Side-chain swaps in a minibinder against a bacterial helix-hairpin-helix protein

The target was a bacterial helix-hairpin-helix DNA-binding motif class 1 domain-containing protein.

Target sequence: MTNHEIARTFDKLAFFLALHDENDVKIHVYARAAKNIYDYPLGIEDMLLAGEDLTKIEGVGKILAQQIEDLVIIGSIQILKDMLKNYPESLHELSQIKGIGPKTILKIFVNHNIKSLAELKLFLQSGESLMISAPALSKIQEFLKK

Starting minibinder: MTKKERKFRRVLEKLARHYGFEGEDLERSVDIAMDYYRRFGPRAALRVQTARGEKQAAWLARHHHR

Modelled complex:
Amino acid sequence: MTNHEIARTFDKLAFFLALHDENDVKIHVYARAAKNIYDYPLGIEDMLLAGEDLTKIEGVGKILAQQIEDLVIIGSIQILKDMLKNYPESLHELSQIKGIGPKTILKIFVNHNIKSLAELKLFLQSGESLMISAPALSKIQEFLKK
Amino acid sequence: MTKKERKFRRVLEKLARHYGFEGEDLERSVDIAMDYYRRFGPRAALRVQTARGEKQAAWLARHHHR
């Protein structure tokens, strides 16, 4: 598992924690860790297999180090697995849209049953209205033009 | 056992429990994989534990609804 794959998983964790309305401190911890993992100059899987202390990574404490181990060894993190019982994993794709946040994405999912970028595009092509603010709609339309 | 070996043994124990090994079967499975670790390194140990673990999980699914 690459550092980028580990980082993407932690970014996904931060995203779903924000959808679940967790406190900002917890969300920030995962977002900061994702950034530092992405930029880390050494292979984290190799460090783990060599018995090195993963808390050397800035922003990674004992709990996150354990979660990295679970991800690399077992292939999953329990808290993310639990959140994905309530949210489609593809919903994270909507976070690519610059200028819309998790609350707007949650509205799109809850009000329209839109679960992915592909579904969002088809919904808008059908001519139906999203129940979101005009600025948010403008940003989605900008993104979908490329 | 060295500090590195103790740490890696705990990783193998976690993986063995994930596949449904328990008690003496867990200890035996981890011992086999630790022998591979000492001889061929951590990736060889994980391959052996995964291969044996997948067989264990398949057997349990047929006999114990797990």

All structures and changes in binding were predicted by computation, and none was confirmed by measurement.

1. The p.Arg43Lys mutant, built from the starting design, was predicted to be the weaker binder. Arg43, in the binder's third helix, had formed salt bridges with target Glu45 and Asp46 and rested against target Leu49. The mutant could not be placed reliably. Lysine kept the charge but probably could not span both carboxylates as arginine's broad guanidinium group had.

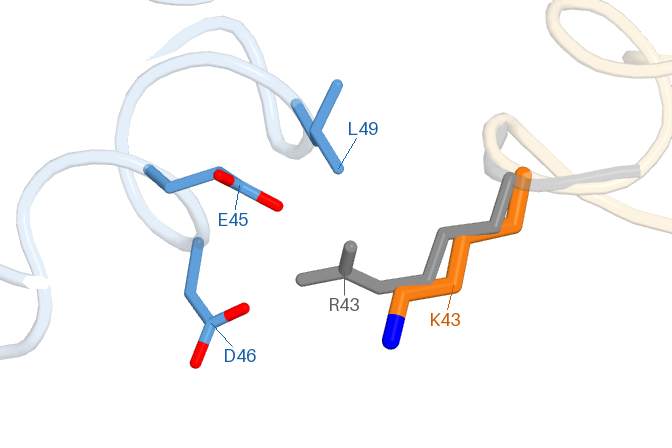
The p.Arg43Lys swap beside target Glu45, Asp46 and Leu49, with the old side chain gray, the new one orange and target residues blue. Throughout, dashed lines are the polar contacts of just the one model drawn; only those that persist from model to model count as bonds in the text.

2. Modeling suggested that, upon p.Arg52Met, the binder gained affinity. Neither side chain at this third-helix position touched the target steadily, although binder Leu46 acquired a contact with target Leu49. Any benefit was presumably indirect, perhaps through the binder's own packing. This mutant became the current lead.

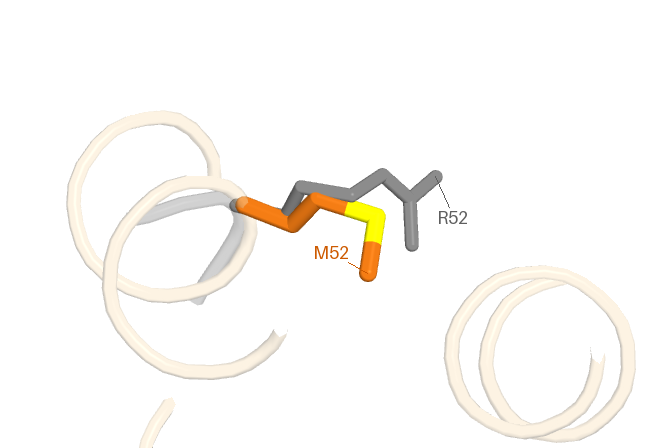
The p.Arg52Met swap, with no target residue near enough to be drawn.

3. Predicted affinity following p.His18Leu turned out much lower. His18, in the binder's first helix, had leaned on target Ile74, and with leucine no dependable binding arrangement emerged. Leucine might seem a natural partner for isoleucine, but histidine's flat shape or polarity apparently mattered more.

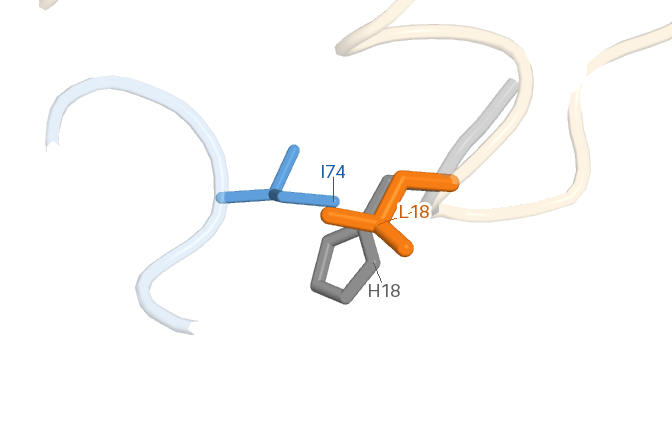
The p.His18Leu swap near target Ile74, with the mutant laid onto the earlier design's pose.

4. For p.Lys7Arg + p.Val11Leu, the model expected binding to rise sharply. In the binder's first helix, Val11 had reached only target Ile73, whereas the longer Leu11 also met Leu48 and Glu69, plausibly filling a largely hydrophobic hollow. Arg7 kept the hydrogen bond to the target's Gly51 backbone but lost lysine's snug fit against that residue. Binder Arg10 gained a salt bridge with Glu69. Both swaps entered the current lead, their separate contributions unresolved.

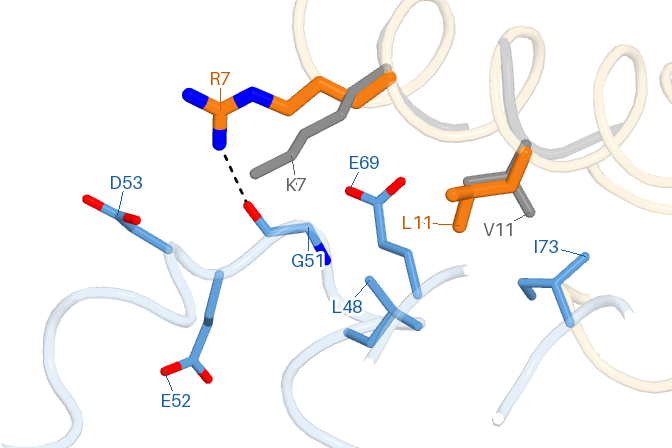
The p.Lys7Arg + p.Val11Leu swaps with target Leu48, Gly51, Glu52, Asp53, Glu69 and Ile73.

5. The p.Arg10Phe + p.Leu11Ser mutant was modeled as a far weaker binder than the current lead. No trustworthy complex was obtained. Phenylalanine could not replace Arg10's salt bridge to target Glu69, and small, polar serine was ill suited to Leu11's place against target Leu48 and Ile73. Either loss could have been responsible.

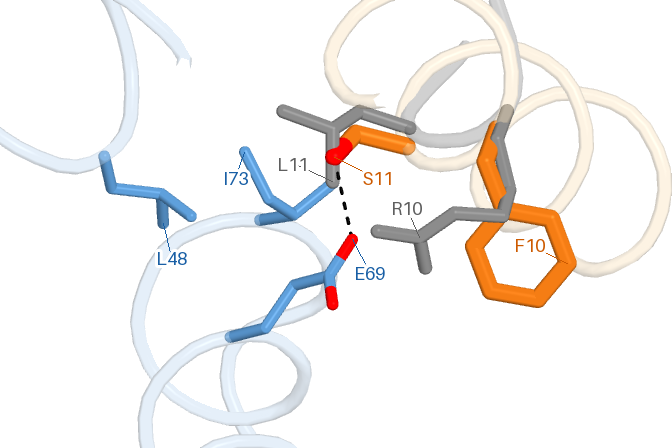
The p.Arg10Phe + p.Leu11Ser swaps with target Leu48, Glu69 and Ile73.

6. With p.Arg7Lys, the binder gained affinity in the model. The restored lysine kept the backbone hydrogen bond and again lay against target Gly51, while binder Lys14 gained contact with target Ile73. The slimmer side chain seemed to suit this target loop better. The reversal also showed that p.Val11Leu accounted for the gain predicted in mutant 4. This design became the current lead.

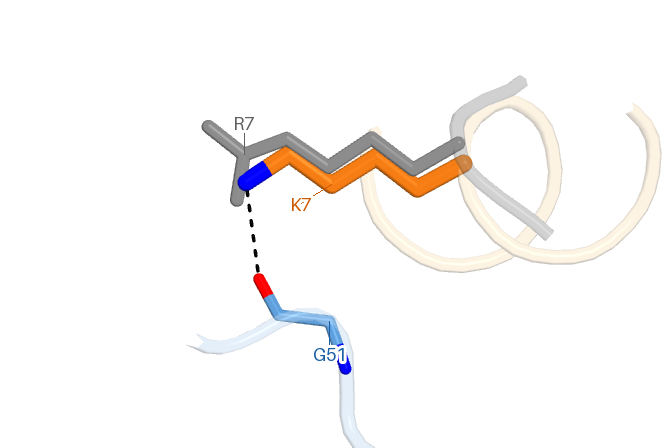
The p.Arg7Lys swap beside target Gly51.

7. Computed affinity after p.Arg10Glu + p.Leu46Arg was much lower. Glu10 lost the salt bridge to target Glu69, which probably repelled it. Binder Arg46 traded leucine's contact with target Leu49 for a salt bridge to Glu45 and a hydrogen bond to the Val72 backbone. Binder Lys7 abandoned its Gly51 hydrogen bond for Glu69, and Lys14 slipped off Glu69 and Ile73. The new polar bonds evidently did not offset these losses.

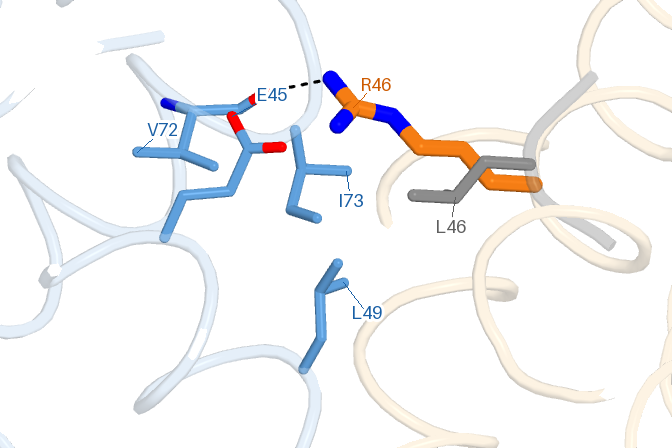
The p.Leu46Arg swap with target Glu45, Leu49, Val72 and Ile73.

8. For p.Leu11Ile + p.His18Glu, binding was expected to fall steeply. The mutant's position on the target was uncertain. Isoleucine branches closer to the backbone than leucine and may have fitted poorly against target Leu48 and Ile73, while glutamate brought a charge to the site that had faced hydrophobic target Ile74. The two effects could not be separated.

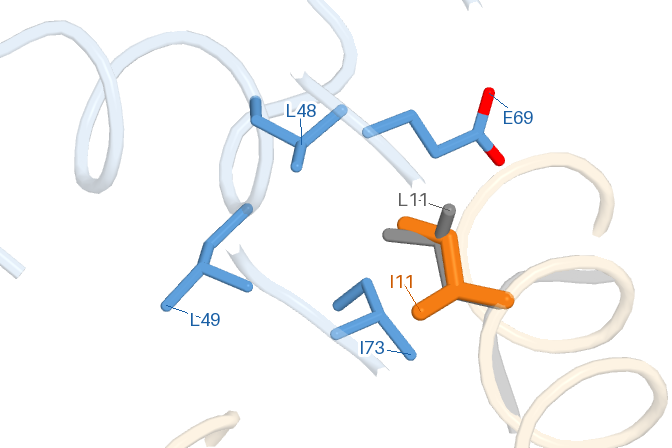
The p.Leu11Ile swap near target Leu48, Leu49, Glu69 and Ile73, with the mutant laid onto the earlier design's pose.

9. The p.Phe8Trp + p.His18Leu mutant was predicted to bind far more weakly than the current lead. Phe8, in the binder's first helix, had only grazed target Leu49; Trp8 reached Leu48 and Ile73, but Leu18 scarcely met Ile74. Binder Lys7 moved from target Gly51 to Glu69, and Lys4 left Ala50 to hydrogen-bond with the Gly51 backbone. Since p.His18Leu had already fared badly alone, tryptophan could not be blamed, though it offered no rescue.

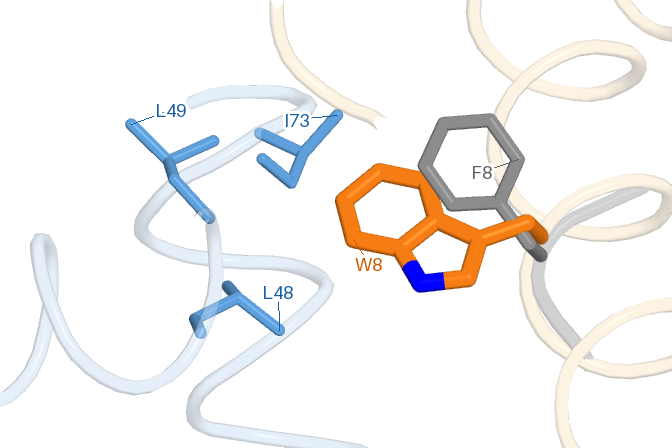
The p.Phe8Trp swap with target Leu48, Leu49 and Ile73, with the old binder laid onto the new pose.

10. Modeling indicated that p.Lys14Leu cost the binder affinity. Lys14, in the first helix, had lain along target Glu69 and Ile73 and formed a salt bridge with Asp70. Leucine kept only the Ile73 contact. Lysine probably suited this boundary between hydrophobic and acidic surfaces because it offered both a hydrocarbon stem and a charged tip.

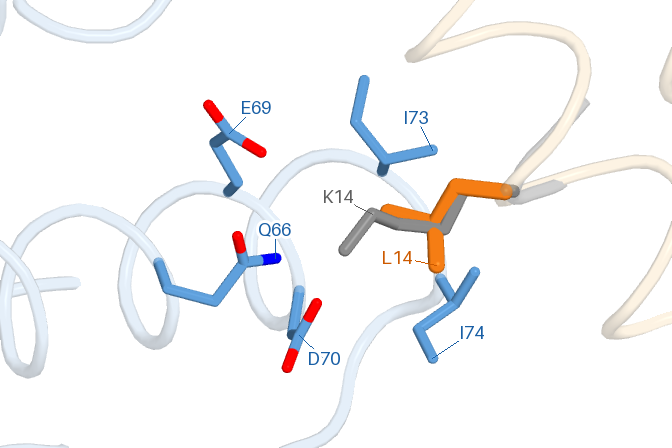
The p.Lys14Leu swap with target Gln66, Glu69, Asp70, Ile73 and Ile74.

11. Affinity following p.Leu15Tyr + p.His18Phe was computed to be much lower. In the binder's first helix, Tyr15 still touched target Ile73 and Phe18 still touched Ile74, as their predecessors had. The contacts therefore did not explain the result, although the bulkier rings may have fitted less comfortably.

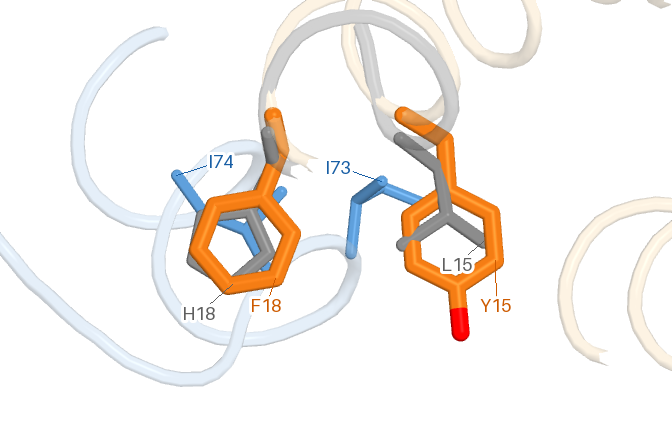
The p.Leu15Tyr + p.His18Phe swaps with target Ile73 and Ile74.

12. For p.Leu11Met, the model expected binding to fall. Methionine met target Leu48, Glu69 and Ile73 just as leucine had, but binder Lys14 no longer rested on Glu69 or Ile73. The flexible, unbranched side chain may have seated the first helix less precisely.

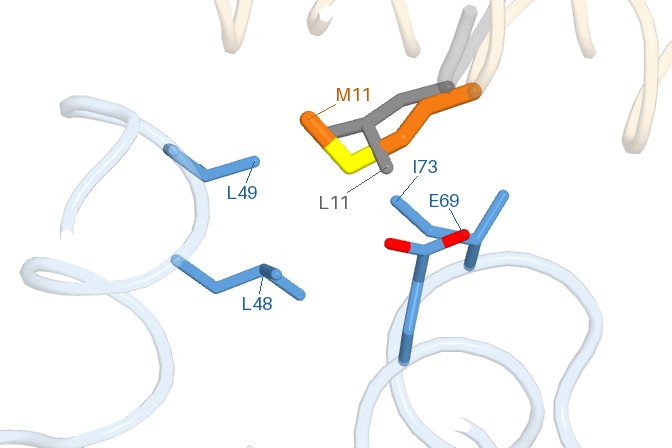
The p.Leu11Met swap with target Leu48, Leu49, Glu69 and Ile73.

13. The p.Arg10Phe mutant, made from the current lead, was by far the weaker binder in the prediction. The ring only brushed target Glu69, where arginine had formed a salt bridge, and binder Lys14 lost its packing against Glu69 and Ile73. This swap, also part of mutant 5, was thus damaging by itself, most likely because Glu69 lost its positive partner.

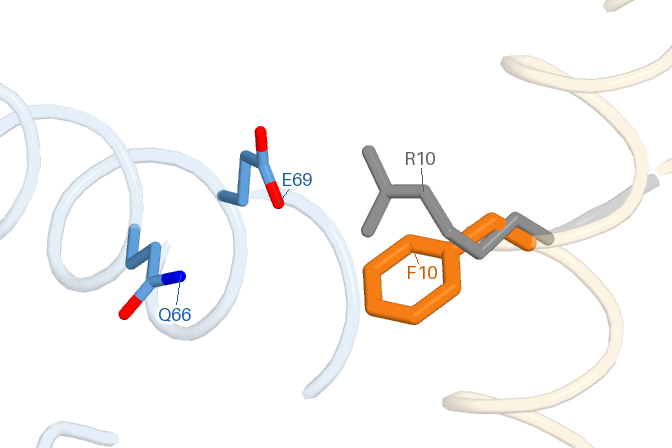
The p.Arg10Phe swap with target Gln66 and Glu69.

14. Modeling suggested that, upon p.Phe8Met + p.Asp35Lys, the binder lost much of its affinity. Met8 gave up phenylalanine's faint touch on target Leu49, and binder Lys4 lost contact with target Ala50. Position 35, in the binder's second helix, made no steady target contact before or after. Such small differences hardly explained the outcome; the binder's own fold may have been disturbed.

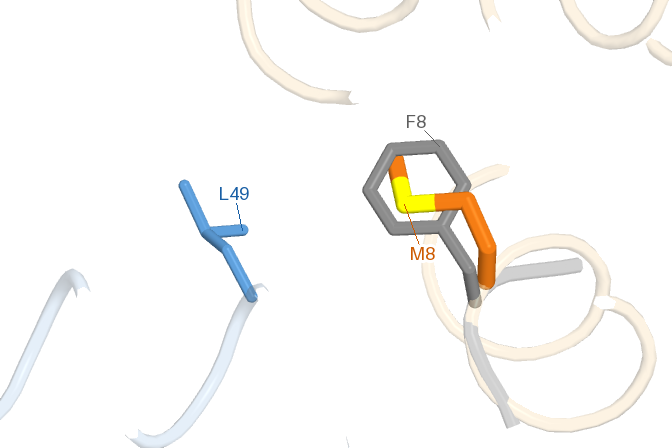
The p.Phe8Met swap near target Leu49.

15. Predicted affinity following p.Leu11Ile + p.Pro42Ile dropped greatly. The model found no convincing placement for this mutant. Binder Leu11 had nestled against target Leu48, Glu69 and Ile73, and Pro42, in the third helix, against Leu49. Both replacements were hydrophobic, which pointed to shape or backbone geometry as the problem, but neither was tested alone.

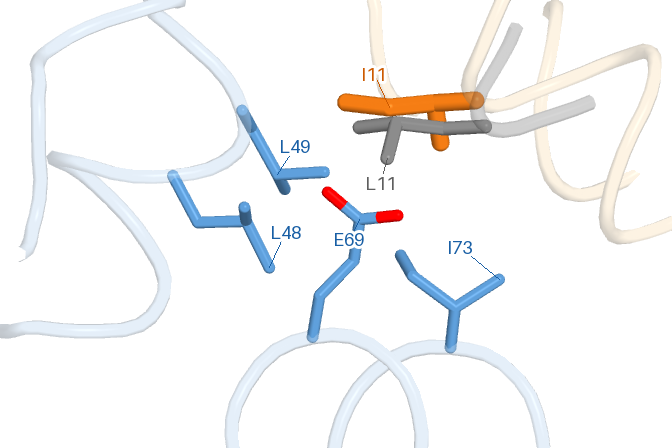
The p.Leu11Ile swap with target Leu48, Leu49, Glu69 and Ile73.

16. With p.Pro42Tyr, binding was expected to decline sharply. Tyrosine kept proline's contact with target Leu49 and added a hydrogen bond to Asp46. However, binder Arg43 came away from Leu49, and Lys4 from target Ala50. Compact, rigid proline may have let its neighbors settle against the target in a way the large ring did not.

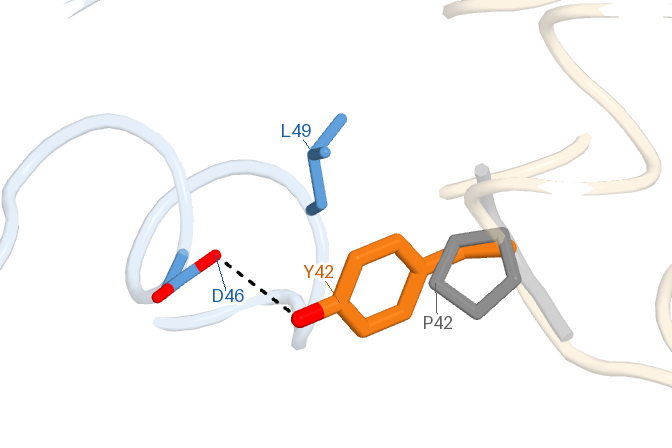
The p.Pro42Tyr swap with target Asp46 and Leu49.

17. The p.Leu11Arg mutant was predicted to be a much weaker binder than the current lead. Its complex could not be modeled with confidence. Although target Glu69 offered a possible charge partner, a long, charged side chain was probably a poor match for the hydrophobic surface of Leu48 and Ile73 that leucine had covered.

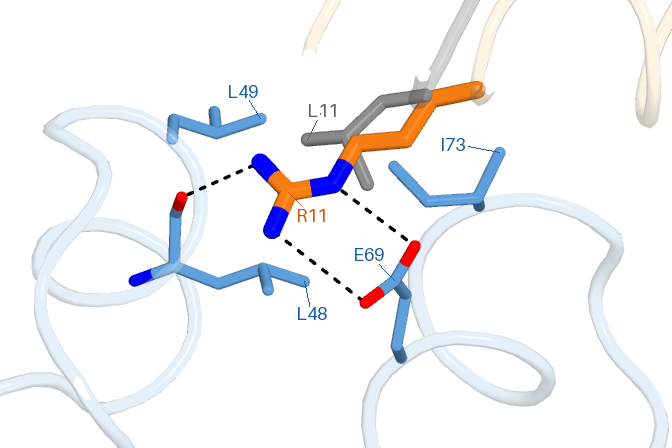
The p.Leu11Arg swap with target Leu48, Leu49, Glu69 and Ile73.

18. Upon p.Leu11Phe, the binder suffered a large loss of modeled affinity. Phenylalanine retained leucine's contacts with target Leu48, Glu69 and Ile73, and binder Leu15 gained one with Ile74. Yet binder Arg10 lost its salt bridge to Glu69, and Lys14 lifted off Glu69 and Ile73. The ring seemed too bulky to occupy the site without displacing its neighbors.

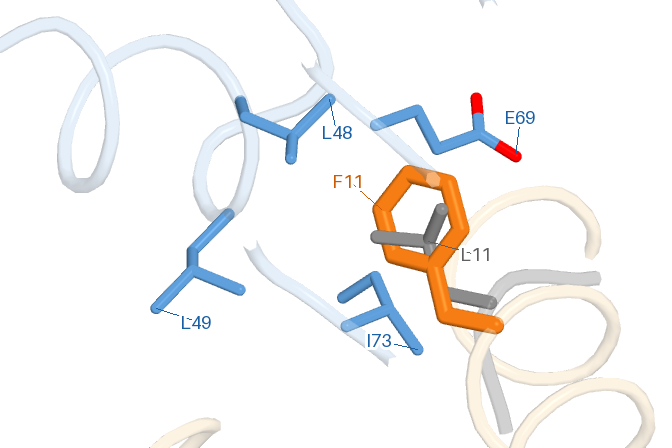
The p.Leu11Phe swap with target Leu48, Leu49, Glu69 and Ile73.

The best design overall was mutant 6, which differed from the start by p.Val11Leu + p.Arg52Met. Its interface was modeled with confidence, and it was predicted to bind far better than the starting design.

Final minibinder: MTKKERKFRRLLEKLARHYGFEGEDLERSVDIAMDYYRRFGPRAALRVQTAMGEKQAAWLARHHHR

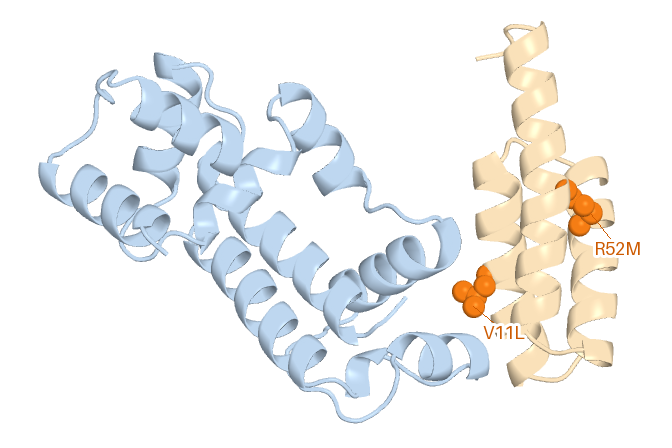
The whole final complex, with the target pale blue, the binder pale orange and the side chains that differ from the start as orange spheres.

The predictions favored a closely fitted hydrophobic center bordered by positive charges. At binder position 11, leucine suited target Leu48, Glu69 and Ile73 better than smaller valine, flexible methionine, bulky phenylalanine or charged arginine. Around it, binder Leu15 covered target Ile73, His18 met Ile74, and Pro42 and Leu46 lay against Leu49. The target's acidic residues called for long, positive side chains: binder Arg10 for Glu69, Lys14 for Asp70, and Arg43, in preference to lysine, for Glu45 and Asp46. Lysine was preferred at binder position 7, against target Gly51, with Lys4 nearby on Ala50. Methionine was favored over arginine at binder position 52, outside the interface.

The predictions argued against removing those salt bridges, replacing binder His18 with leucine, or putting large rings at binder positions 11 and 42. An added hydrogen bond or contact was a poor guide when neighboring side chains lost their hold on the target.